Designing a minibinder for a PadR family regulator

The starting design is a helical minibinder of 94 residues that lies against several helices and loops of its target, a PadR family transcriptional regulator from Sulfolobaceae.

Target sequence: MMRKISLDRIKRGALKSLVISSLAEKPMYVYEIIKSIQSKTGGFYKPSPGSIYPVLRSLLNEGLIEAFEENGKKMYKLTNKGIEEFNRLKREREDFFSPNSPIKREIIDTLFEIGYIIYINREKVDNKKLQQISNILQNCKKDILELFEKSE

Starting binder: GPSILELIGRLFVAAHNKDPASFLDILFQLVEKAETLAEQQLVAFARYIGLAKLYDNVKDSKELSEEEKKRYKAQAKYIWLLFREYVKQVKENE

The two are predicted to dock like this:
Amino acid sequence: MMRKISLDRIKRGALKSLVISSLAEKPMYVYEIIKSIQSKTGGFYKPSPGSIYPVLRSLLNEGLIEAFEENGKKMYKLTNKGIEEFNRLKREREDFFSPNSPIKREIIDTLFEIGYIIYINREKVDNKKLQQISNILQNCKKDILELFEKSE
Amino acid sequence: GPSILELIGRLFVAAHNKDPASFLDILFQLVEKAETLAEQQLVAFARYIGLAKLYDNVKDSKELSEEEKKRYKAQAKYIWLLFREYVKQVKENE
Repeated sequence: MMRKISLDRIKRGALKSLVISSLAEKPMYVYEIIKSIQSKTGGFYKPSPGSIYPVLRSLLNEGLIEAFEENGKKMYKLTNKGIEEFNRLKREREDFFSPNSPIKREIIDTLFEIGYIIYINREKVDNKKLQQISNILQNCKKDILELFEKSE
Repeated sequence: GPSILELIGRLFVAAHNKDPASFLDILFQLVEKAETLAEQQLVAFARYIGLAKLYDNVKDSKELSEEEKKRYKAQAKYIWLLFREYVKQVKENE
């Protein structure tokens, strides 16, 4: 938590997961993997050759995928270890996107509305209002912390 | 371009307006723009809270086409995947 996290390392780890997710559907050539990833990210990401080949090499070395020839070109598929990794990823994703209870949805909505109210009124906020808002939020934080301190 | 704080404010507006296209685009910009540890922590929190809100809104929308729902869900899953990697990297630095 003391130093910033490398965005490049984050993107490389995400690309590994995207390759695994693509190959979970069927064995693929590299150009199919790239197209699959573009689709799976809703168009937000299309890997370059410079980014995808090192990831493929890493996945091969880790035993998560394997390569074979089809029609004179290299194809890739998941190993059993790769399938296990895909199933773990799928469970994690399903857990994160599980439907929120109505009360959890309301809490999230309230947090975003507080941010909205402060933001849309930002040009009307003088130092007095800043102090008042700060006091309200600090008291809210204190009260919430006390709930968890009492629950033993 | 806009600052991290301006983008956060616009994220609140997109959430209020139930505008998933703007919400996802802003959230993606935040992921790429954060440089300091404090900015990364703020953006990580916004991703965590914002993705849950967005995904429910997209799933339940009566105004979005099925193709739009599919695209926005895919975009949300990618931003989640980046969040998952961020958390993993945080744990490895400890």

The binder's fourth helix supplies much of the interface, setting Tyr78 against target Phe44 and Tyr45, Trp80 against target Phe96 and Phe97, and Tyr86 against target Ile5 and Ile10. Its first and third helices converge on target Phe112.

All structures and outcomes here are computed, not measured. Each candidate makes a swap in the incumbent, the best binder so far.

1. Does K62P favour binding or disfavour it? Neither, the prediction suggests. This binder loop position has no lasting contact with the target as lysine or as the more rigid proline, so the interface probably has little to gain or lose. The incumbent stays.

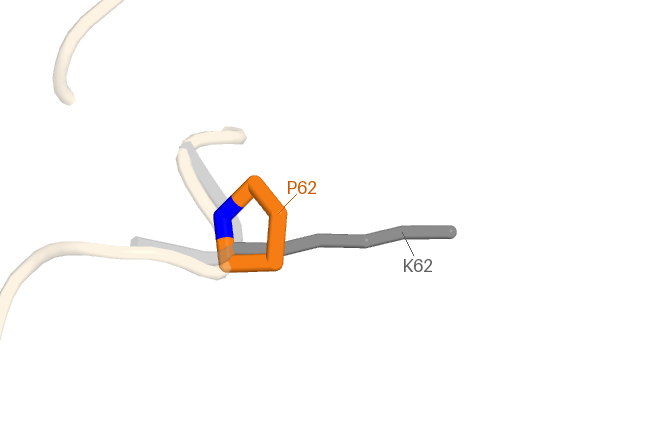
K62P, with the old side chain gray and the new one orange; target residues, blue in close-ups, are too distant to appear here. Dashes in these pictures mark polar contacts in a single prediction; the discussion ignores those that don't recur across predictions.

2. Which way does Y78K shift affinity? Sharply downward, by prediction. Binder Tyr78 nestles among target Leu18, Thr41, Phe44 and Tyr45, whereas the lysine variant cannot be placed reliably on the target. A flexible, charged chain is presumably a poor substitute for a ring in this largely nonpolar patch. Tyrosine is kept.

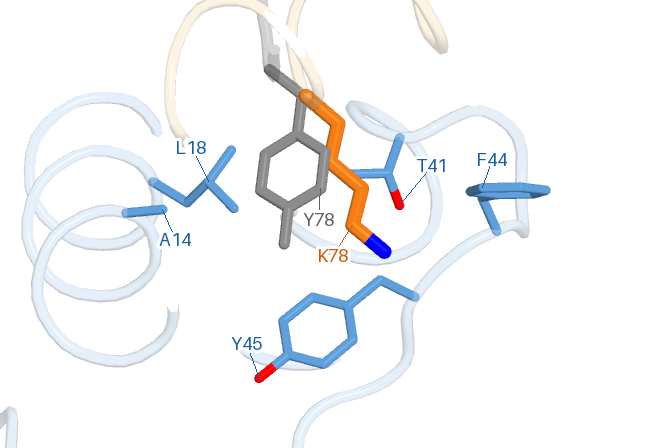
Y78K beside target Ala14, Leu18, Thr41, Phe44 and Tyr45.

3. Is G9W affinity-enhancing, affinity-reducing or affinity-neutral? Affinity-neutral, as modelled. Gly9, in the binder's first helix, only grazes target Tyr119. Tryptophan rests against target Gly115, Ile118 and Tyr119, and binder Val90 picks up target Met2. The added contact brings no clear benefit, and the swap is left behind.

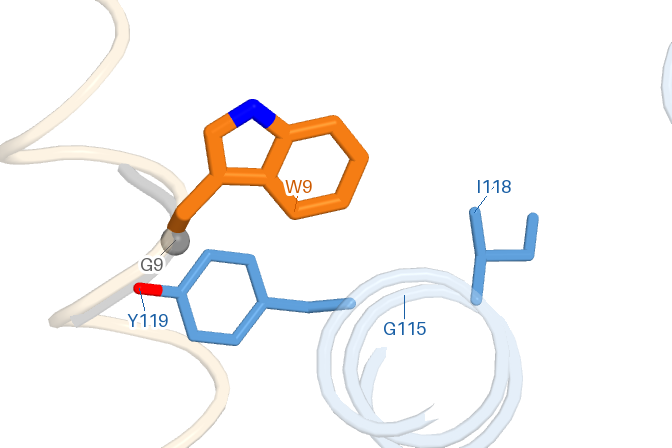
G9W with target Gly115, Ile118 and Tyr119.

4. Does F28Y favour binding or disfavour it? It is predicted to favour it. Phe28, in the binder's second helix, leans on target Phe44. Tyrosine preserves that contact and adds a hydrogen bond to the same residue's backbone. Keeping the ring while adding a hydroxyl plausibly suits a loop that offers both an aromatic side chain and an accessible backbone. This candidate becomes the incumbent.

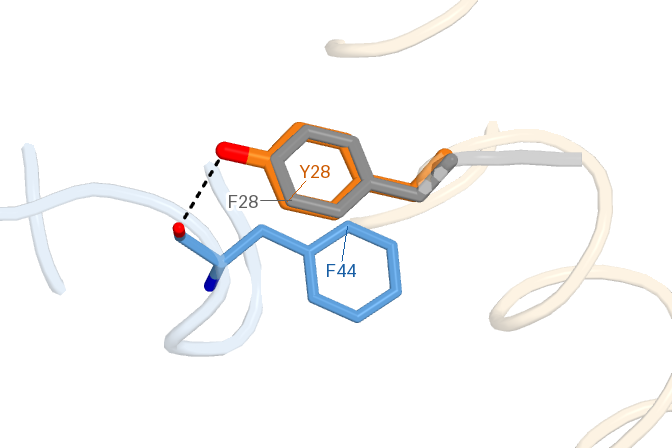
F28Y next to target Phe44.

5. In which direction does Y86V move affinity? Downward; predicted affinity drops. Binder Tyr86 spans target Ile5 and Ile10, but valine reaches only Ile10. Hydrogen bonds from binder Tyr28 to target Phe44 and from binder Glu35 to target Lys4 also disappear. Valine seems too short here, and distant gains, including a salt bridge from binder Asp60 to target Arg105, do not compensate. Tyr86 stays.

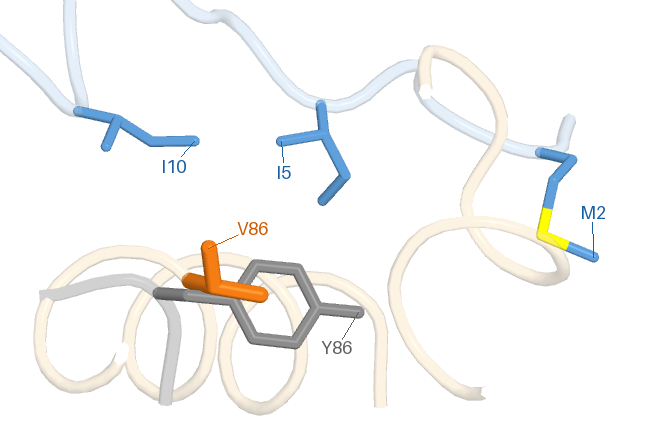
Y86V with target Met2, Ile5 and Ile10.

6. Does Y78F count as enhancing, reducing or neutral for affinity? Neutral, in the prediction. Phenylalanine meets target Leu18, Thr41, Phe44 and Tyr45 just as tyrosine does, which suggests that the ring does the work and the hydroxyl is dispensable. The incumbent is unchanged.

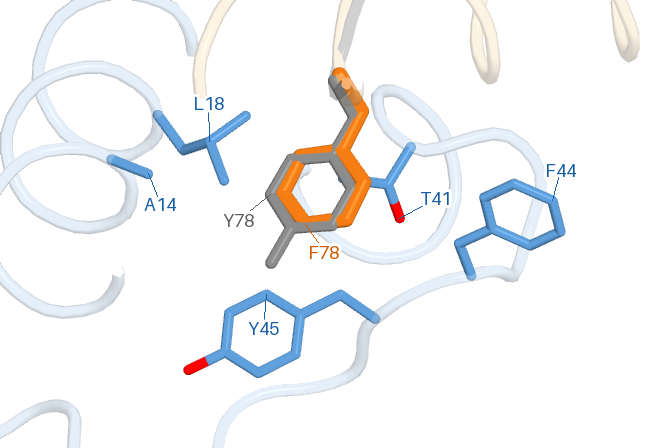
Y78F among target Ala14, Leu18, Thr41, Phe44 and Tyr45.

7. Does Y78K favour or disfavour binding now that the binder carries Tyr28? It strongly disfavours predicted binding. Lysine still touches target Thr41 and Tyr45 but gives up Leu18 and Phe44. Target Phe44 also loses its contact with binder Ile79 and its hydrogen bond with binder Tyr28. The ring at 78 appears to support the surrounding patch, and it is retained.

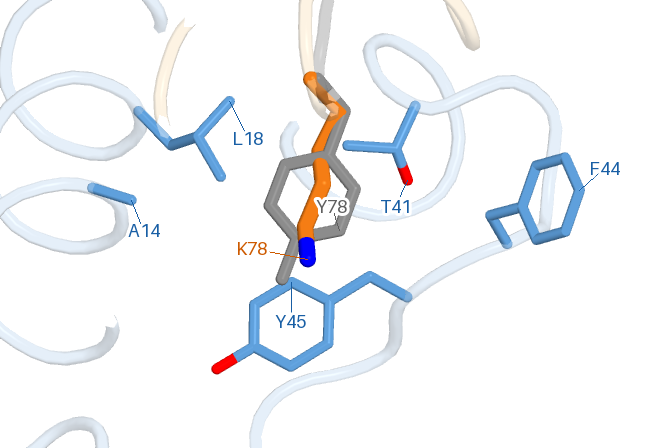
Y78K shown with target Ala14, Leu18, Thr41, Phe44 and Tyr45.

8. Which way does E6R shift affinity? Neither way; it is expected to stay about level. Glu6, in the binder's first helix, lies against target Tyr119 and hydrogen-bonds to it, while arginine merely brushes it. That bond may be worth little, as is common where water can replace a polar partner. Glu6 remains.

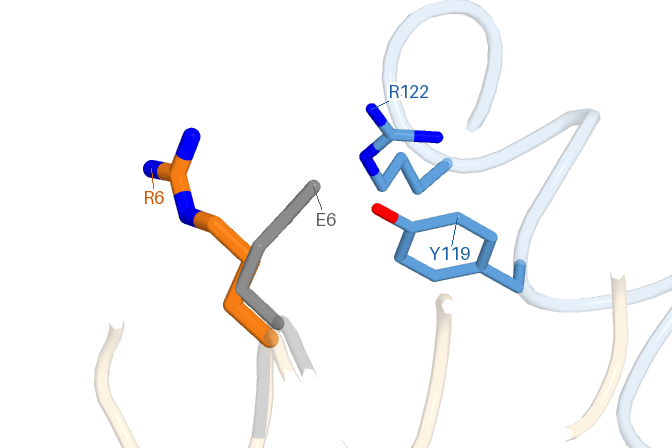
E6R near target Tyr119 and Arg122.

9. Is I49L affinity-enhancing, affinity-reducing or affinity-neutral? It is computed to be affinity-neutral. From the binder's third helix, Ile49 touches target Ile108 and Phe112, and leucine keeps only Phe112. A similarly sized hydrophobic side chain against that ring seems sufficient, despite its different branching. The incumbent holds.

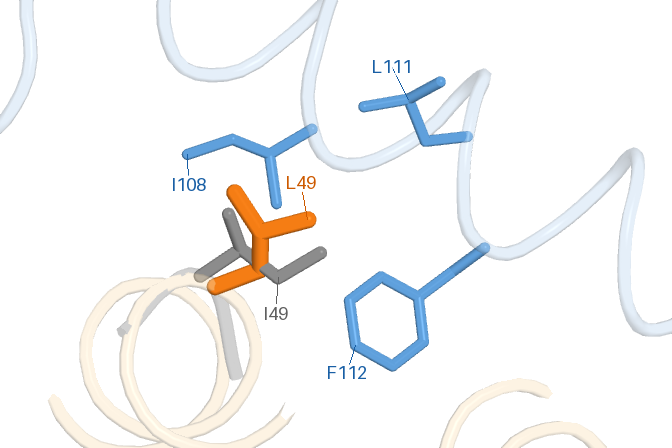
I49L with target Ile108, Leu111 and Phe112.

10. Does E35W favour binding or disfavour it? Disfavours it, as modelled. Glu35, in a binder loop, makes a backbone hydrogen bond with target Lys4. Tryptophan loses this and only skims target Lys4, Ile5 and Ile10. Binder Gln40 and Tyr28 also lose their bonds to the target backbone. The bulky ring may unsettle the fit around the target's N-terminal segment without finding a snug place itself. The swap is dropped.

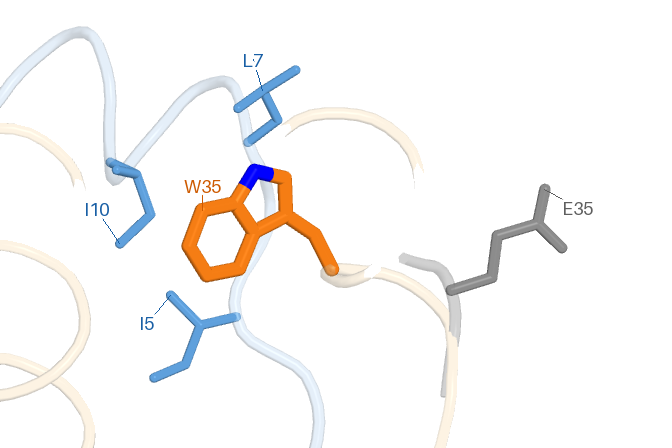
E35W with target Ile5, Leu7 and Ile10, the old binder overlaid on the new pose.

11. Where does Y48W send affinity? Neither up nor down appreciably, by prediction. Tyr48, in the binder's third helix, rests on target Phe96, which tryptophan scarcely contacts. A larger ring need not pack more closely, though the looser fit appears tolerable here. Tyr48 is kept.

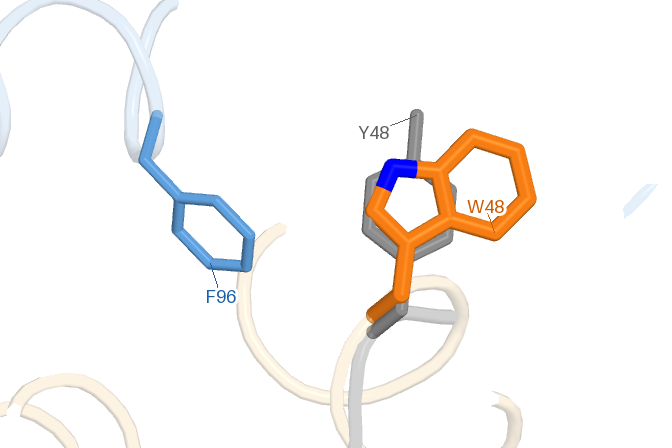
Y48W beside target Phe96.

12. Would you class L37Y as enhancing, reducing or neutral? Neutral for predicted affinity. Leu37, in the binder's third helix, contacts target Met2, and tyrosine extends to Arg3 as well. Binder Glu94 also meets target Met2, but binder Glu35 loses its backbone bond to target Lys4. Gains and losses may cancel, and the incumbent stands.

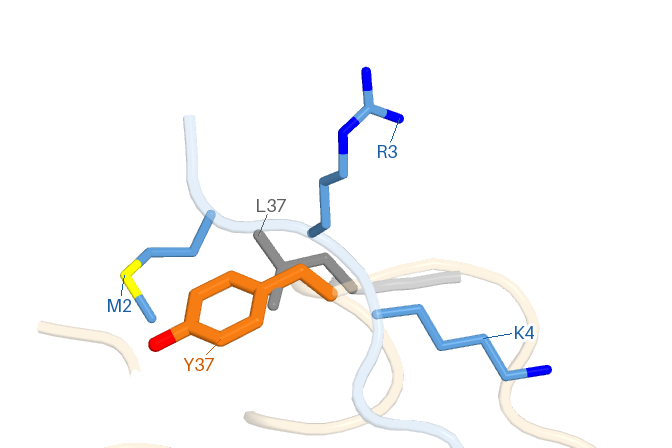
L37Y with target Met2, Arg3 and Lys4.

13. Does K77Y favour binding or disfavour it? Neither, it seems from the prediction. Lys77, in the binder's fourth helix, lies against target Arg93, bringing positive charges together. Tyrosine keeps the contact, removes the like-charge pairing and hydrogen-bonds to target Ser21. Elsewhere, binder Asp60 pairs with target Arg105, while binder Arg71 leaves target Gly42. The contacts do not explain why this attractive chemistry yields so little. Lys77 stays.

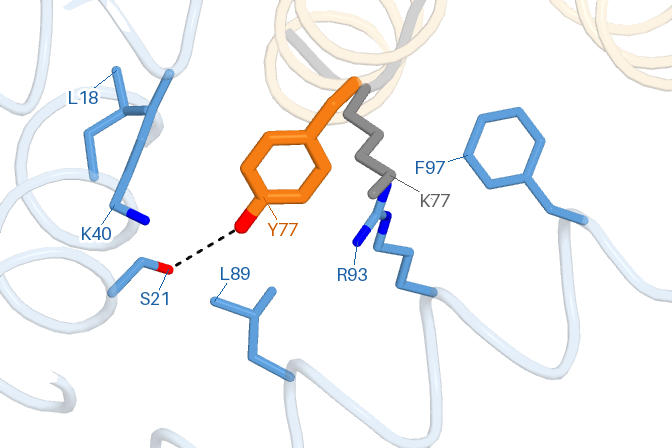
K77Y with target residues including Ser21, Arg93 and Phe97.

14. In which direction does Q40V shift affinity? Downward; affinity is expected to drop. Gln40, in the binder's third helix, lies along target Lys4 and Ile5 and hydrogen-bonds to the Ile5 backbone. Valine makes no consistent contact, probably because it lacks both the reach and the amide. Binder Tyr28 and Glu35 lose their hydrogen bonds to the target too, although binder Gln89 gains one to target Ser6. Glutamine is retained.

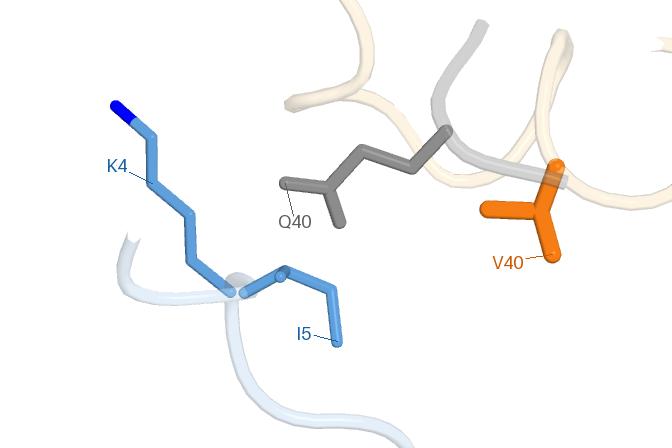
Q40V beside target Lys4 and Ile5.

15. Is L37P affinity-enhancing, affinity-reducing or affinity-neutral? Affinity-enhancing, by prediction. Proline touches target Met2 as leucine does, so the local contact does not explain the gain. Farther away, binder Pro20 and Ala21 now meet target Phe44, and binder Tyr28 meets target Leu7 while losing its hydrogen bond to Phe44. Binder His16 loses its bond to target Glu113, and binder Phe23 leaves target Phe112. Proline often suits the start of a helix, and its rigidity there may encourage a different seating. This candidate becomes the incumbent.

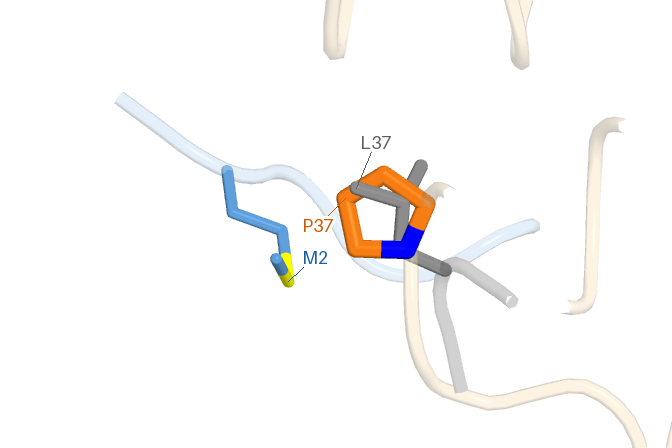
L37P with target Met2, the old binder overlaid on the new pose.

The best design carries F28Y and L37P, and its predicted binding is far better than that of the start, with a confidently modelled interface.

Final binder: GPSILELIGRLFVAAHNKDPASFLDILYQLVEKAETPAEQQLVAFARYIGLAKLYDNVKDSKELSEEEKKRYKAQAKYIWLLFREYVKQVKENE

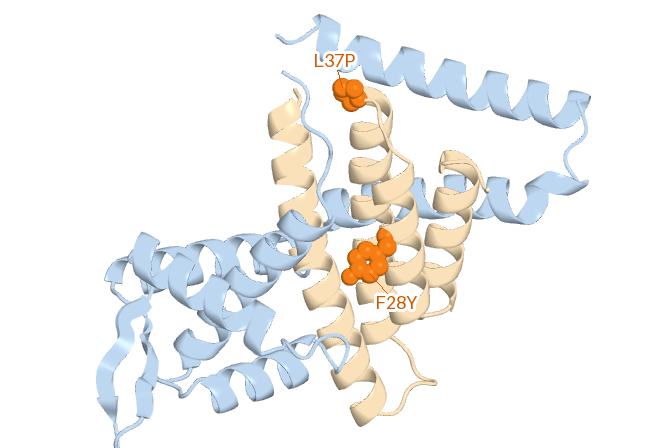
The final complex, with the target pale blue, the binder pale orange and the side chains changed by F28Y and L37P as orange spheres.

What does this target want from a binder? The predictions favour an aromatic ring at binder position 78, either tyrosine or phenylalanine, against target Leu18, Phe44 and Tyr45. Near the target's N-terminus, they favour the reach of binder Tyr86, the amide of Gln40 and proline at 37. They prefer tyrosine to phenylalanine at 28, though its hydrogen bond is absent from the best design and so seems not to be essential.

Binder Phe12 and Trp80 cover further aromatic patches, and binder Lys53, Asp56 and Arg84 form salt bridges with target Asp109, Arg105 and Glu92 respectively, but no swap tests their importance. Larger rings at binder positions 9, 37, 48 and 77 bring no clear predicted gain. The predictions argue against valine at 40 or 86, tryptophan at 35 and, most strongly, lysine at 78.